Reshaping a minibinder for Cas2

The target is the CRISPR-associated endoribonuclease Cas2 from Bacillota: MHTLVIYDIPSTKIRGKIAEACMDYGLDRIQWSAFLGDINHNRREELEARLRKVLGRRAGTIQLFPVCEKDLSLRIIIEVRKEDEKKDDGDEPKKRQRRKRKQEAKG

The starting design is a minibinder of 80 residues: MKKKKLSEERRLRNAKKRKEYRRENEEFKKNLVKLLSPYFPERIKNGGISPAEAASILEEVDQMFDRSTEYMIEDLDKEQ

Predicted structure:
């Protein structure tokens, strides 16, 4: 069963630690504050405990949703590839450089 | 001369990144609603939450990602 982790945390440092925890447990980033992956119940409970410890008394919200794999297979490819980006105005697909989405705050 | 040109290029790049972050957030929220939609009807059927609670949770999630995107934009602005 897949687990979706989403969070709303003002602190940049804590967000980084939450993201690291999710990746350590094998979840994949699907947005700035969203991770998704197939982890068993024991691993999910361990992750929950780690996320709670990382957040501590800091302001923020972390939510974990169980997601049925069947629903993922039938409905959801959450993907916007840069090379296939297009607008509603009907432009033909253009070739673009293939870059994964990246958080860059150091610019 | 080089410093001034690099600063202008960085400013333009950051402006494009801000627009991209907001656009991607809107697309992601639409896809996220689709991901979560089957989950809430099942929870309602099983007596776990009411339809009003489900609608409130979806609205909260939508607001969470708007705030998260603004955090990303704020971090980008702090680099300046």
């Amino acid at each position: 069963m897949h687990t979706l982790v989403i969070y709303d945390i003002p602190s940049t440092k804590i967000r980084g630690k939450i993201a690291e925890a999710c990746m350590d447990y094998g979840l994949d980033r699907i947005q700035w504050s969203a991770f998704l992956g197939d982890i068993n119940h024991n691993r999910r409970e361990e992750l929950e405990a780690r996320l709670r410890k990382v957040l501590g008394r800091r302001a923020g919200t972390i939510q974990l949703f169980p997601v049925c794999e069947k629903d993922l297979s039938l409905r959801i490819i959450i993907e916007v590839r840069k090379e296939d980006e297009k607008k509603d105005d009907g432009d033909e697909p253009k070739k673009r450089q293939r870059r994964k989405r990246k958080q860059e705050a150091k610019g | 001369m080089k410093k001034k040109k690099l600063s202008e290029e960085r400013r333009l790049r950051n402006a494009k990144k801000r627009k991209e972050y907001r656009r991607e957030n809107e697309e992601f929220k639409k896809n996220l609603v689709k991901l979560l939609s089957p989950y809430f009807p099942e929870r309602i059927k099983n007596g776990g939450i009411s339809p009003a609670e489900a609608a409130s949770i979806l609205e909260e999630v939508d607001q969470m990602f708007d705030r998260s995107t603004e955090y990303m934009i704020e971090d980008l602005d702090k680099e300046q």

The site lies mainly on strands of Cas2 and the loops beside them. It includes nonpolar side chains such as L4, I6, W32, F65 and L74, and polar or charged ones such as D8, T12, R15, Q31 and R75. All structures and effects on binding described here are computed, and none has been checked by experiment.

The binder has two helices joined by a loop, and at the outset it cannot be placed reliably on Cas2. Each candidate carries one or more swaps in the binder and is compared with the baseline, the best design so far.

What does Y39V, in the first helix, do? The modelled interface is essentially unchanged. A large aromatic side chain gives way to a small branched one, but neither version docks reliably, so there are no dependable contacts to compare. The starting design remains the baseline.

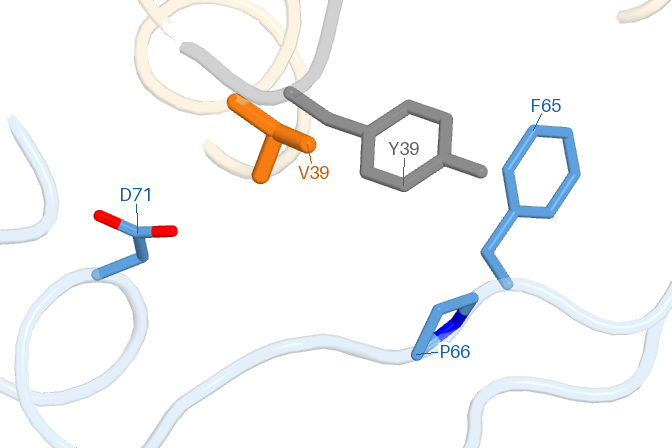
Y39V near target F65, P66 and D71, with the old side chain in gray, the new one in orange and the target's residues in blue. The close-ups each come from a single predicted structure, whose polar contacts are dashed; only those that persist from model to model count as bonds in the text.

How does a candidate with E20H, M64K and M72Y fare? The modelled interface deteriorates, and the swaps are dropped. The first helix loses an acid, while two methionines in the second become a charged lysine and an aromatic tyrosine. The binder's position is still uncertain, and no one swap can be blamed.

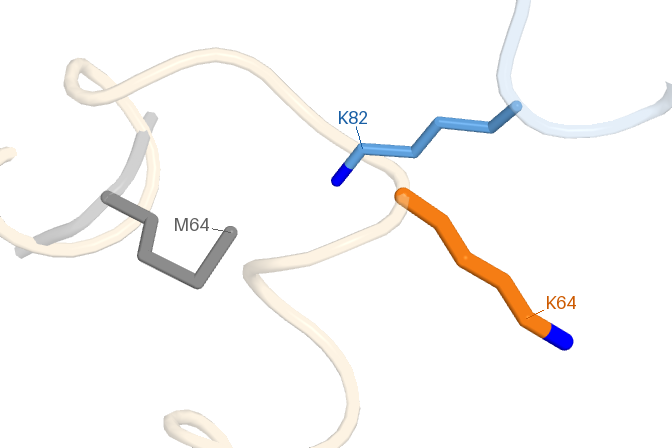
M64K near target K82, with the old binder laid onto the new pose.

What follows from K34L, S37D and R67F together? Here the modelled interface deteriorates too. Two positive side chains, one in each helix, turn hydrophobic, and a first-helix serine becomes acidic. No trustworthy arrangement emerges to explain the decline, and the baseline stands.

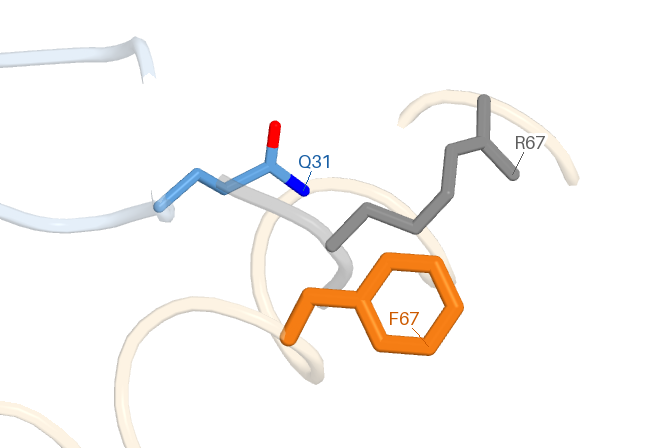
R67F near target Q31, with the old binder laid onto the new pose.

What happens with S68G in the second helix? The modelled interface deteriorates, so this candidate is set aside. Glycine removes the side chain and generally makes a helix less stable. That could contribute, although without a settled complex it is only a guess.

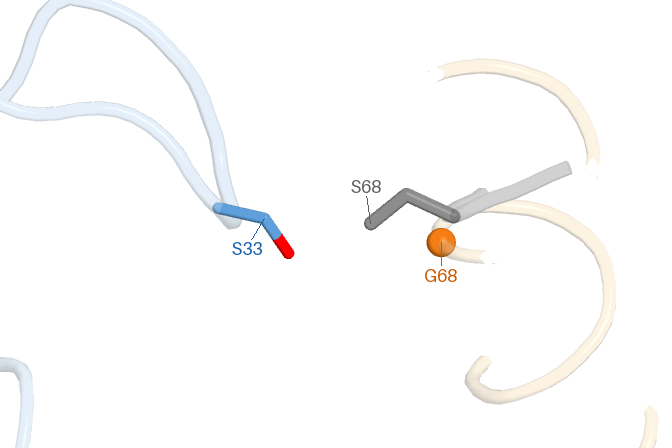
S68G near target S33, with the old binder laid onto the new pose.

Does L32I, in the first helix, make a difference? The modelled interface stays much the same. Leucine and isoleucine match in size and hydrophobicity and differ in where they branch. Docking is ambiguous with either, and the baseline keeps leucine.

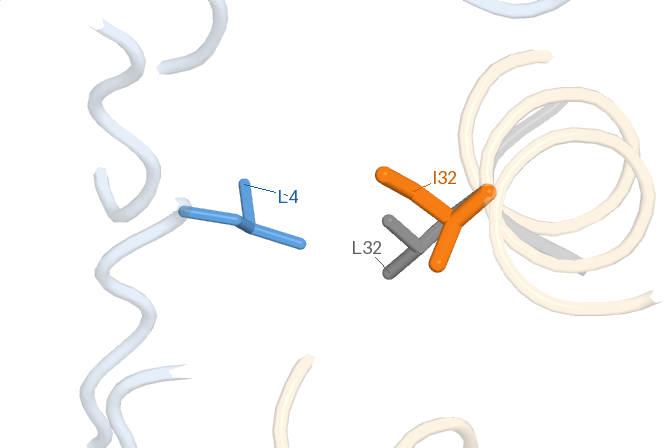
L32I near target L4.

What about S50T, in the connecting loop? It leaves the modelled interface about where it was. Threonine keeps the hydroxyl and adds a methyl group, a modest change that does not settle the binder on the target. The swap is not kept.

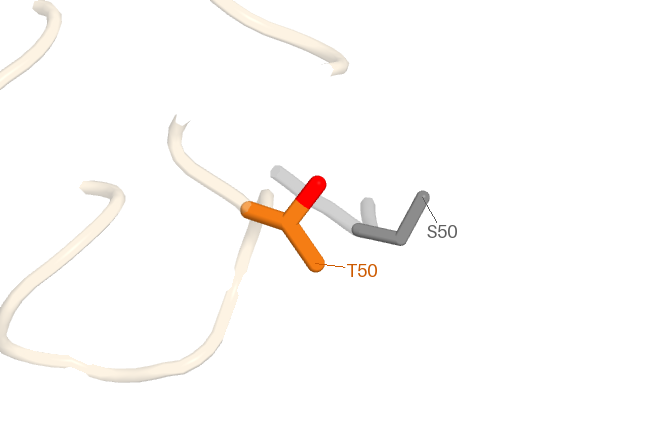
S50T, with no target residue close enough to be drawn.

How do E20R, M72G and E79R work out as a set? With these, the modelled interface deteriorates. Charges reverse in the first helix and the tail, and the second helix loses a hydrophobic side chain. There are no reliable contacts to separate these effects, and the starting design stays in place.

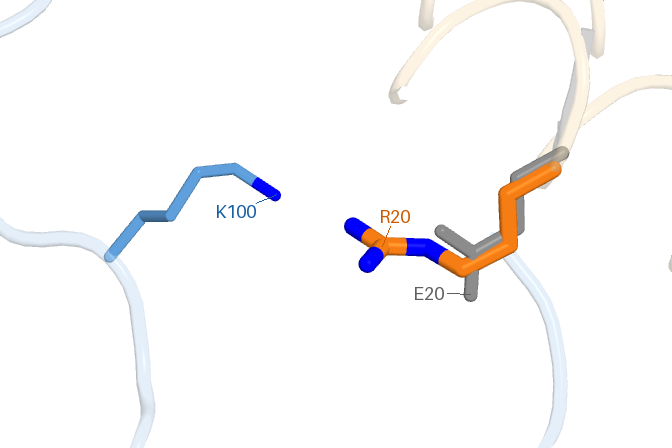
E20R near target K100, with the old binder laid onto the new pose.

What is the effect of M64F in the second helix? The modelled interface deteriorates, and methionine stays. A rigid ring may be harder to accommodate than a flexible chain, but the binder's placement is too doubtful to show a clash.

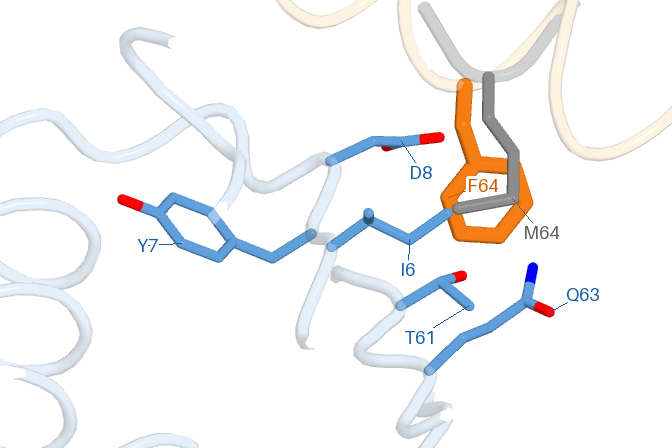
M64F near target I6, Y7, D8, T61 and Q63, with the old binder laid onto the new pose.

Where does K17M leave the design? The modelled interface holds roughly level. This first-helix position loses its positive charge while keeping a long, flexible side chain. The binder still finds no definite seat, and the baseline is unchanged.

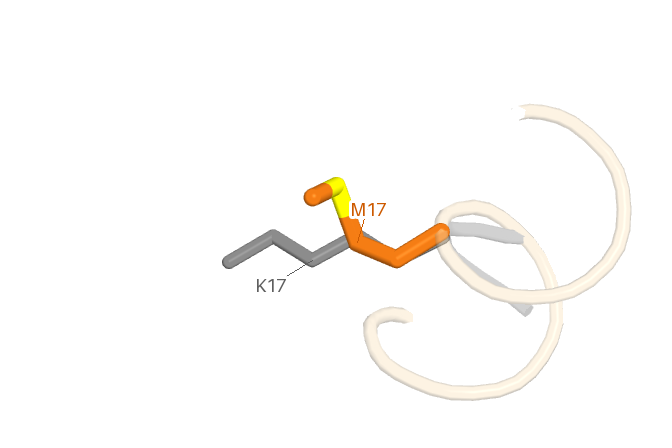
K17M, with no target residue close enough to be drawn.

What comes of combining Y21W, F28D and S68G? The modelled interface improves, and the binder now takes up a defined position. In the first helix, W21 rests against target W32, while D28 touches target Q31 and forms a hydrogen bond with it. G68, in the second helix, only grazes target W32 and S33.

The chemistry is plausible, with one broad aromatic ring meeting another and a carboxylate meeting an amide that can donate hydrogen bonds. Since S68G alone was unfavorable, the gain probably depends on one or both of the other swaps, though their shares are unknown. All three enter the new baseline.

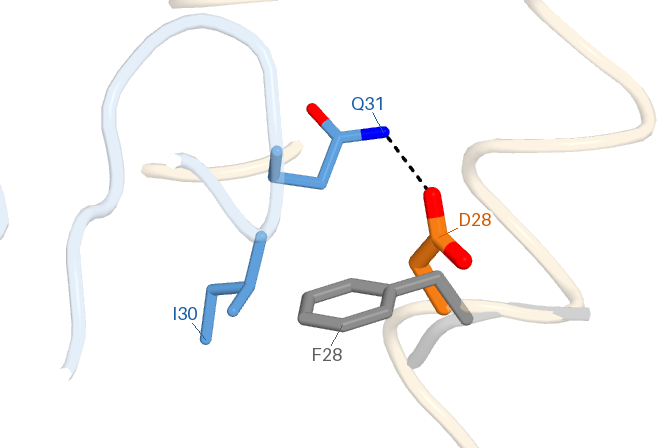
F28D near target I30 and Q31, with the old binder laid onto the new pose.

What does R43W do at the end of the first helix? The modelled interface improves, and the swap is carried forward. Arginine lay against target K70 and D71 and made a hydrogen bond to the K70 backbone. Tryptophan gives up that bond for one to the target's E69 backbone, still touches K70 and D71, and also reaches target V67 and L72.

Its large ring probably suits these nonpolar neighbors better than a charged group does. Elsewhere, binder L35 comes against target L36, and the backbone of binder M64 forms a hydrogen bond with target S33.

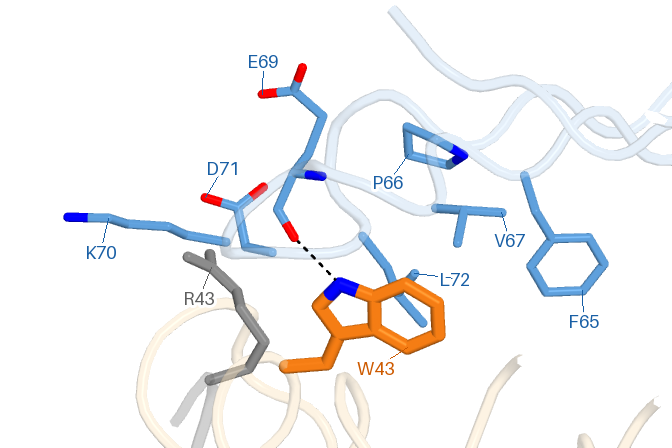
R43W near target F65, P66, V67, E69, K70, D71 and L72.

How does the design respond to F65A in the binder's second helix? The modelled interface improves, and alanine joins the baseline. Phenylalanine pressed against target Q31 and A34. Alanine loses A34 but still touches Q31, now with a hydrogen bond from the binder's backbone.

Binder L35 and L36 both gain contact with target L4, and binder L36 also meets the target's own F65. In exchange, binder W43 loses its hold on target E69 and K70, and binder I49 leaves target L72. Removing the ring appears to let the helices settle differently, bringing the leucines onto a hydrophobic patch.

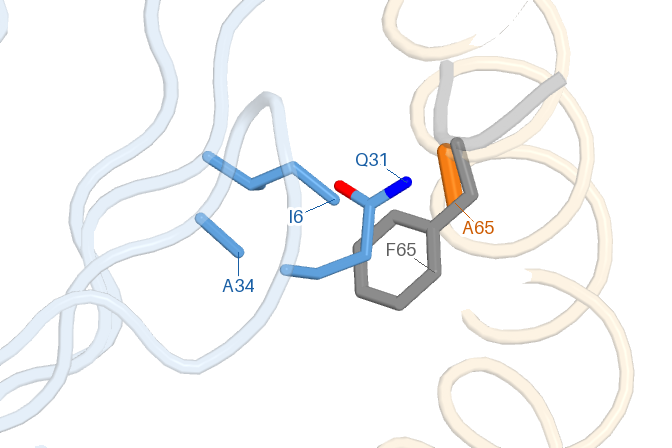
F65A near target I6, Q31 and A34.

Does L12A, early in the first helix, change anything? The modelled interface is about the same. Neither side chain has a lasting contact with Cas2, which fits the lack of effect. A hydrogen bond appears between binder Y39 and the target's V67 backbone without any clear benefit, and leucine is retained.

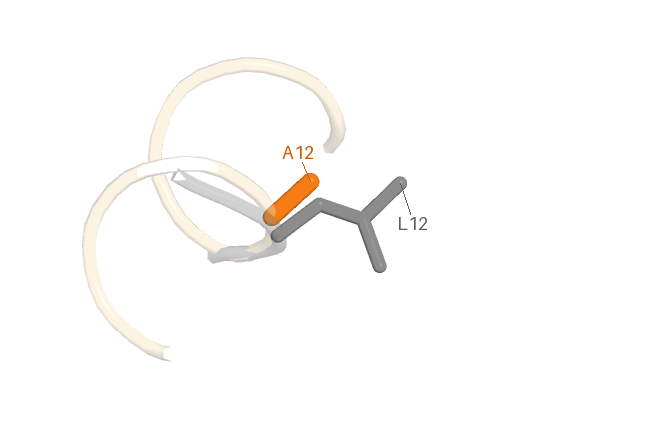
L12A, with the old binder laid onto the new pose and no target residue close enough to be drawn.

What happens when the second helix carries Y71S? The modelled interface deteriorates sharply, and the binder loses its defined position. Tyrosine made a hydrogen bond to target D8 and lay against D8, I9, P10 and R15. Serine also has a hydroxyl, but it is probably too short to reach the acid and has no ring to cover that surface. The baseline keeps Y71.

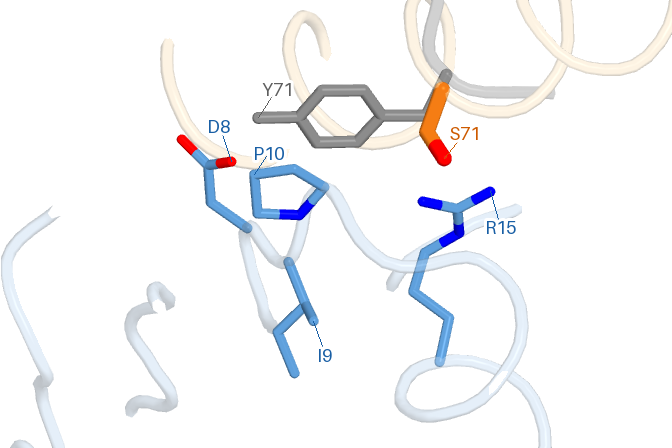
Y71S near target D8, I9, P10 and R15, with the variant laid onto the earlier design's pose.

How does G48A, in the loop, turn out? The modelled interface shows no real change. Glycine made no persistent contact, and alanine just brushes target D71 and L72. Binder W43 regains its contacts with target E69 and K70, and binder L35 meets target V67. These additions bring no clear advantage, so glycine stays.

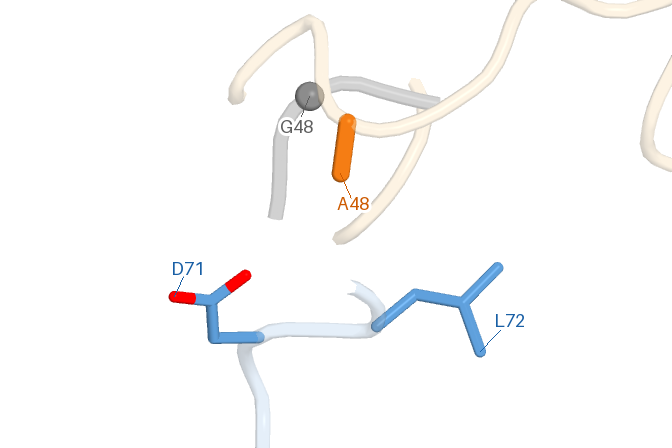
G48A near target D71 and L72.

What is the result of T69I in the second helix? There is a steep deterioration in the modelled interface, and the docking becomes unreliable. Threonine formed a hydrogen bond with target Q31 while resting against target W32. Isoleucine branches in the same way but is larger and has no hydroxyl, so the lost bond, the extra bulk or both are likely responsible. The swap is rejected.

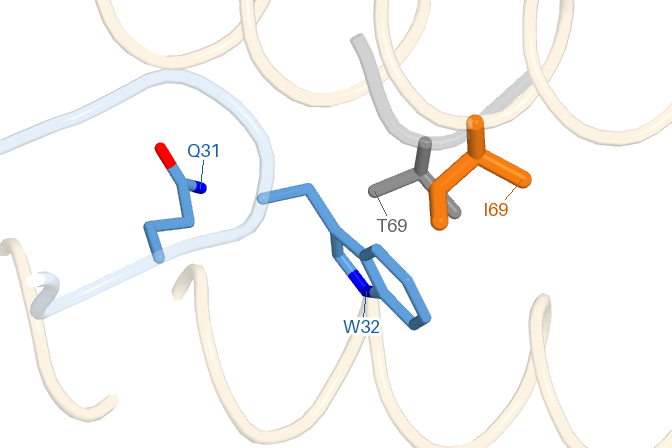
T69I near target Q31 and W32.

And D75N, further along that helix? The modelled interface deteriorates severely, again leaving no dependable placement. Aspartate touched target T12, made a hydrogen bond to it and formed a salt bridge with target R15. Asparagine has nearly the same shape and can still form hydrogen bonds, but it is neutral. This points to the negative charge as the important feature, and D75 stays.

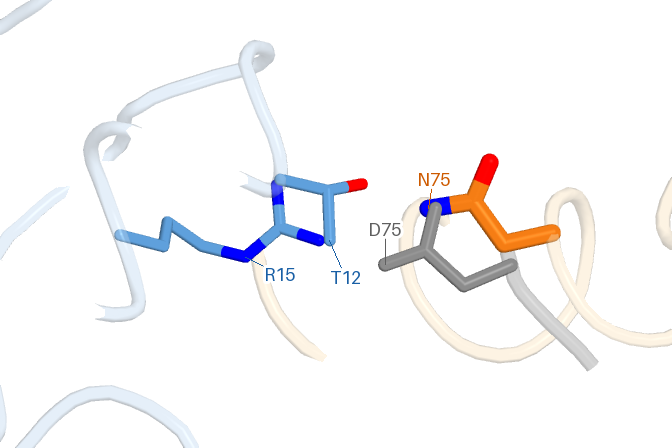
D75N near target T12 and R15, with the variant laid onto the earlier design's pose.

What does M72F bring to the second helix? The modelled interface improves, and this candidate becomes the baseline. Methionine and phenylalanine both lie against target W32, but a flat, rigid ring may fit the tryptophan better. Farther away, binder F40 gains contact with target L74 and binder W43 with target S73.

The earlier candidate with tyrosine here fared poorly, but it carried other swaps and lacked a settled position, so it says little about aromatic rings at this spot.

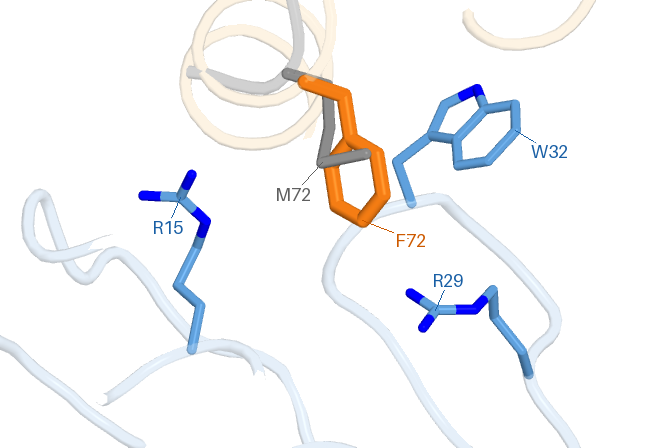
M72F near target R15, R29 and W32.

How do K4D, L12A and E42S, all in the first helix, perform together? The modelled interface deteriorates, and the baseline is kept. Positions 4 and 12 have no lasting target contact before or after. S42 makes a hydrogen bond to the target's K70 backbone, where glutamate had no regular partner.

Binder L35, Y39 and I49 gain contacts with target V67, C68 and L72 respectively. However, binder F40 loses target L74, and binder W43 loses both S73 and L74. Weaker aromatic packing may outweigh the gains. L12A was neutral earlier, which casts suspicion on the other swaps, but neither is tested alone.

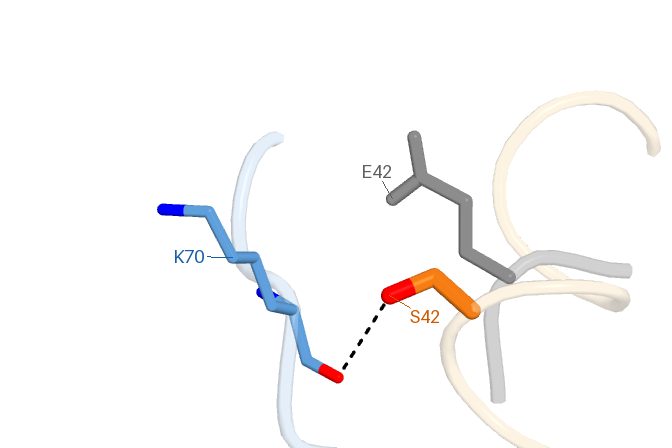
E42S near target K70.

The best design overall carries Y21W, F28D, R43W, F65A, S68G and M72F. Its modelled interface is greatly improved over the start, and its placement is predicted with confidence. Its sequence is: MKKKKLSEERRLRNAKKRKEWRRENEEDKKNLVKLLSPYFPEWIKNGGISPAEAASILEEVDQMADRGTEYFIEDLDKEQ

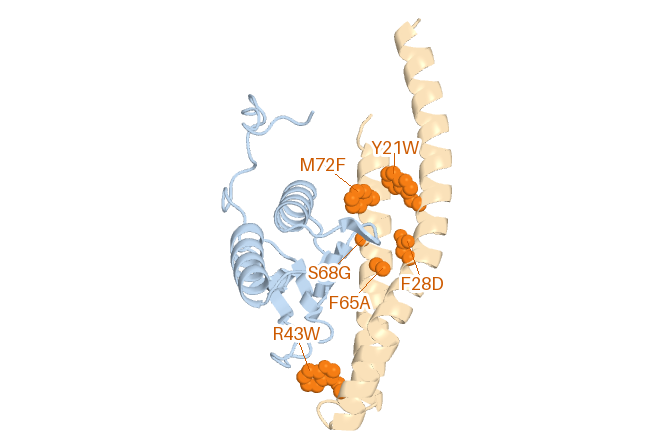
The whole final complex, with the target in pale blue, the binder in pale orange and the side chains that differ from the start as orange spheres.

The predictions favor a binder that combines hydrophobic coverage with well-placed polar groups. In the first helix, leucines at 32, 35 and 36 cover target L4, while aromatic Y39, F40 and W43 gather around target L74 and its neighbors. From the second helix, I57 and V61 meet target F65, and M64 lies across the target strands at I6 and Q63. Target W32 is well served by aromatic rings at binder positions 21 and 72.

The strongest predicted requirements are in the second helix: a hydroxyl-bearing threonine at 69 for target Q31, a tyrosine at 71 spanning target D8 to R15, and a negative charge at 75 for target T12 and R15. Binder N25 adds a hydrogen bond to target Q31, and binder E60 and R67 form salt bridges with target R75 and D8, though none of these is tested alone. Near target Q31, the models prefer a small side chain at binder position 65. They argue against a bulky ring there, isoleucine at 69, shortening Y71, neutralizing D75, and changes that draw F40 and W43 away from target L74.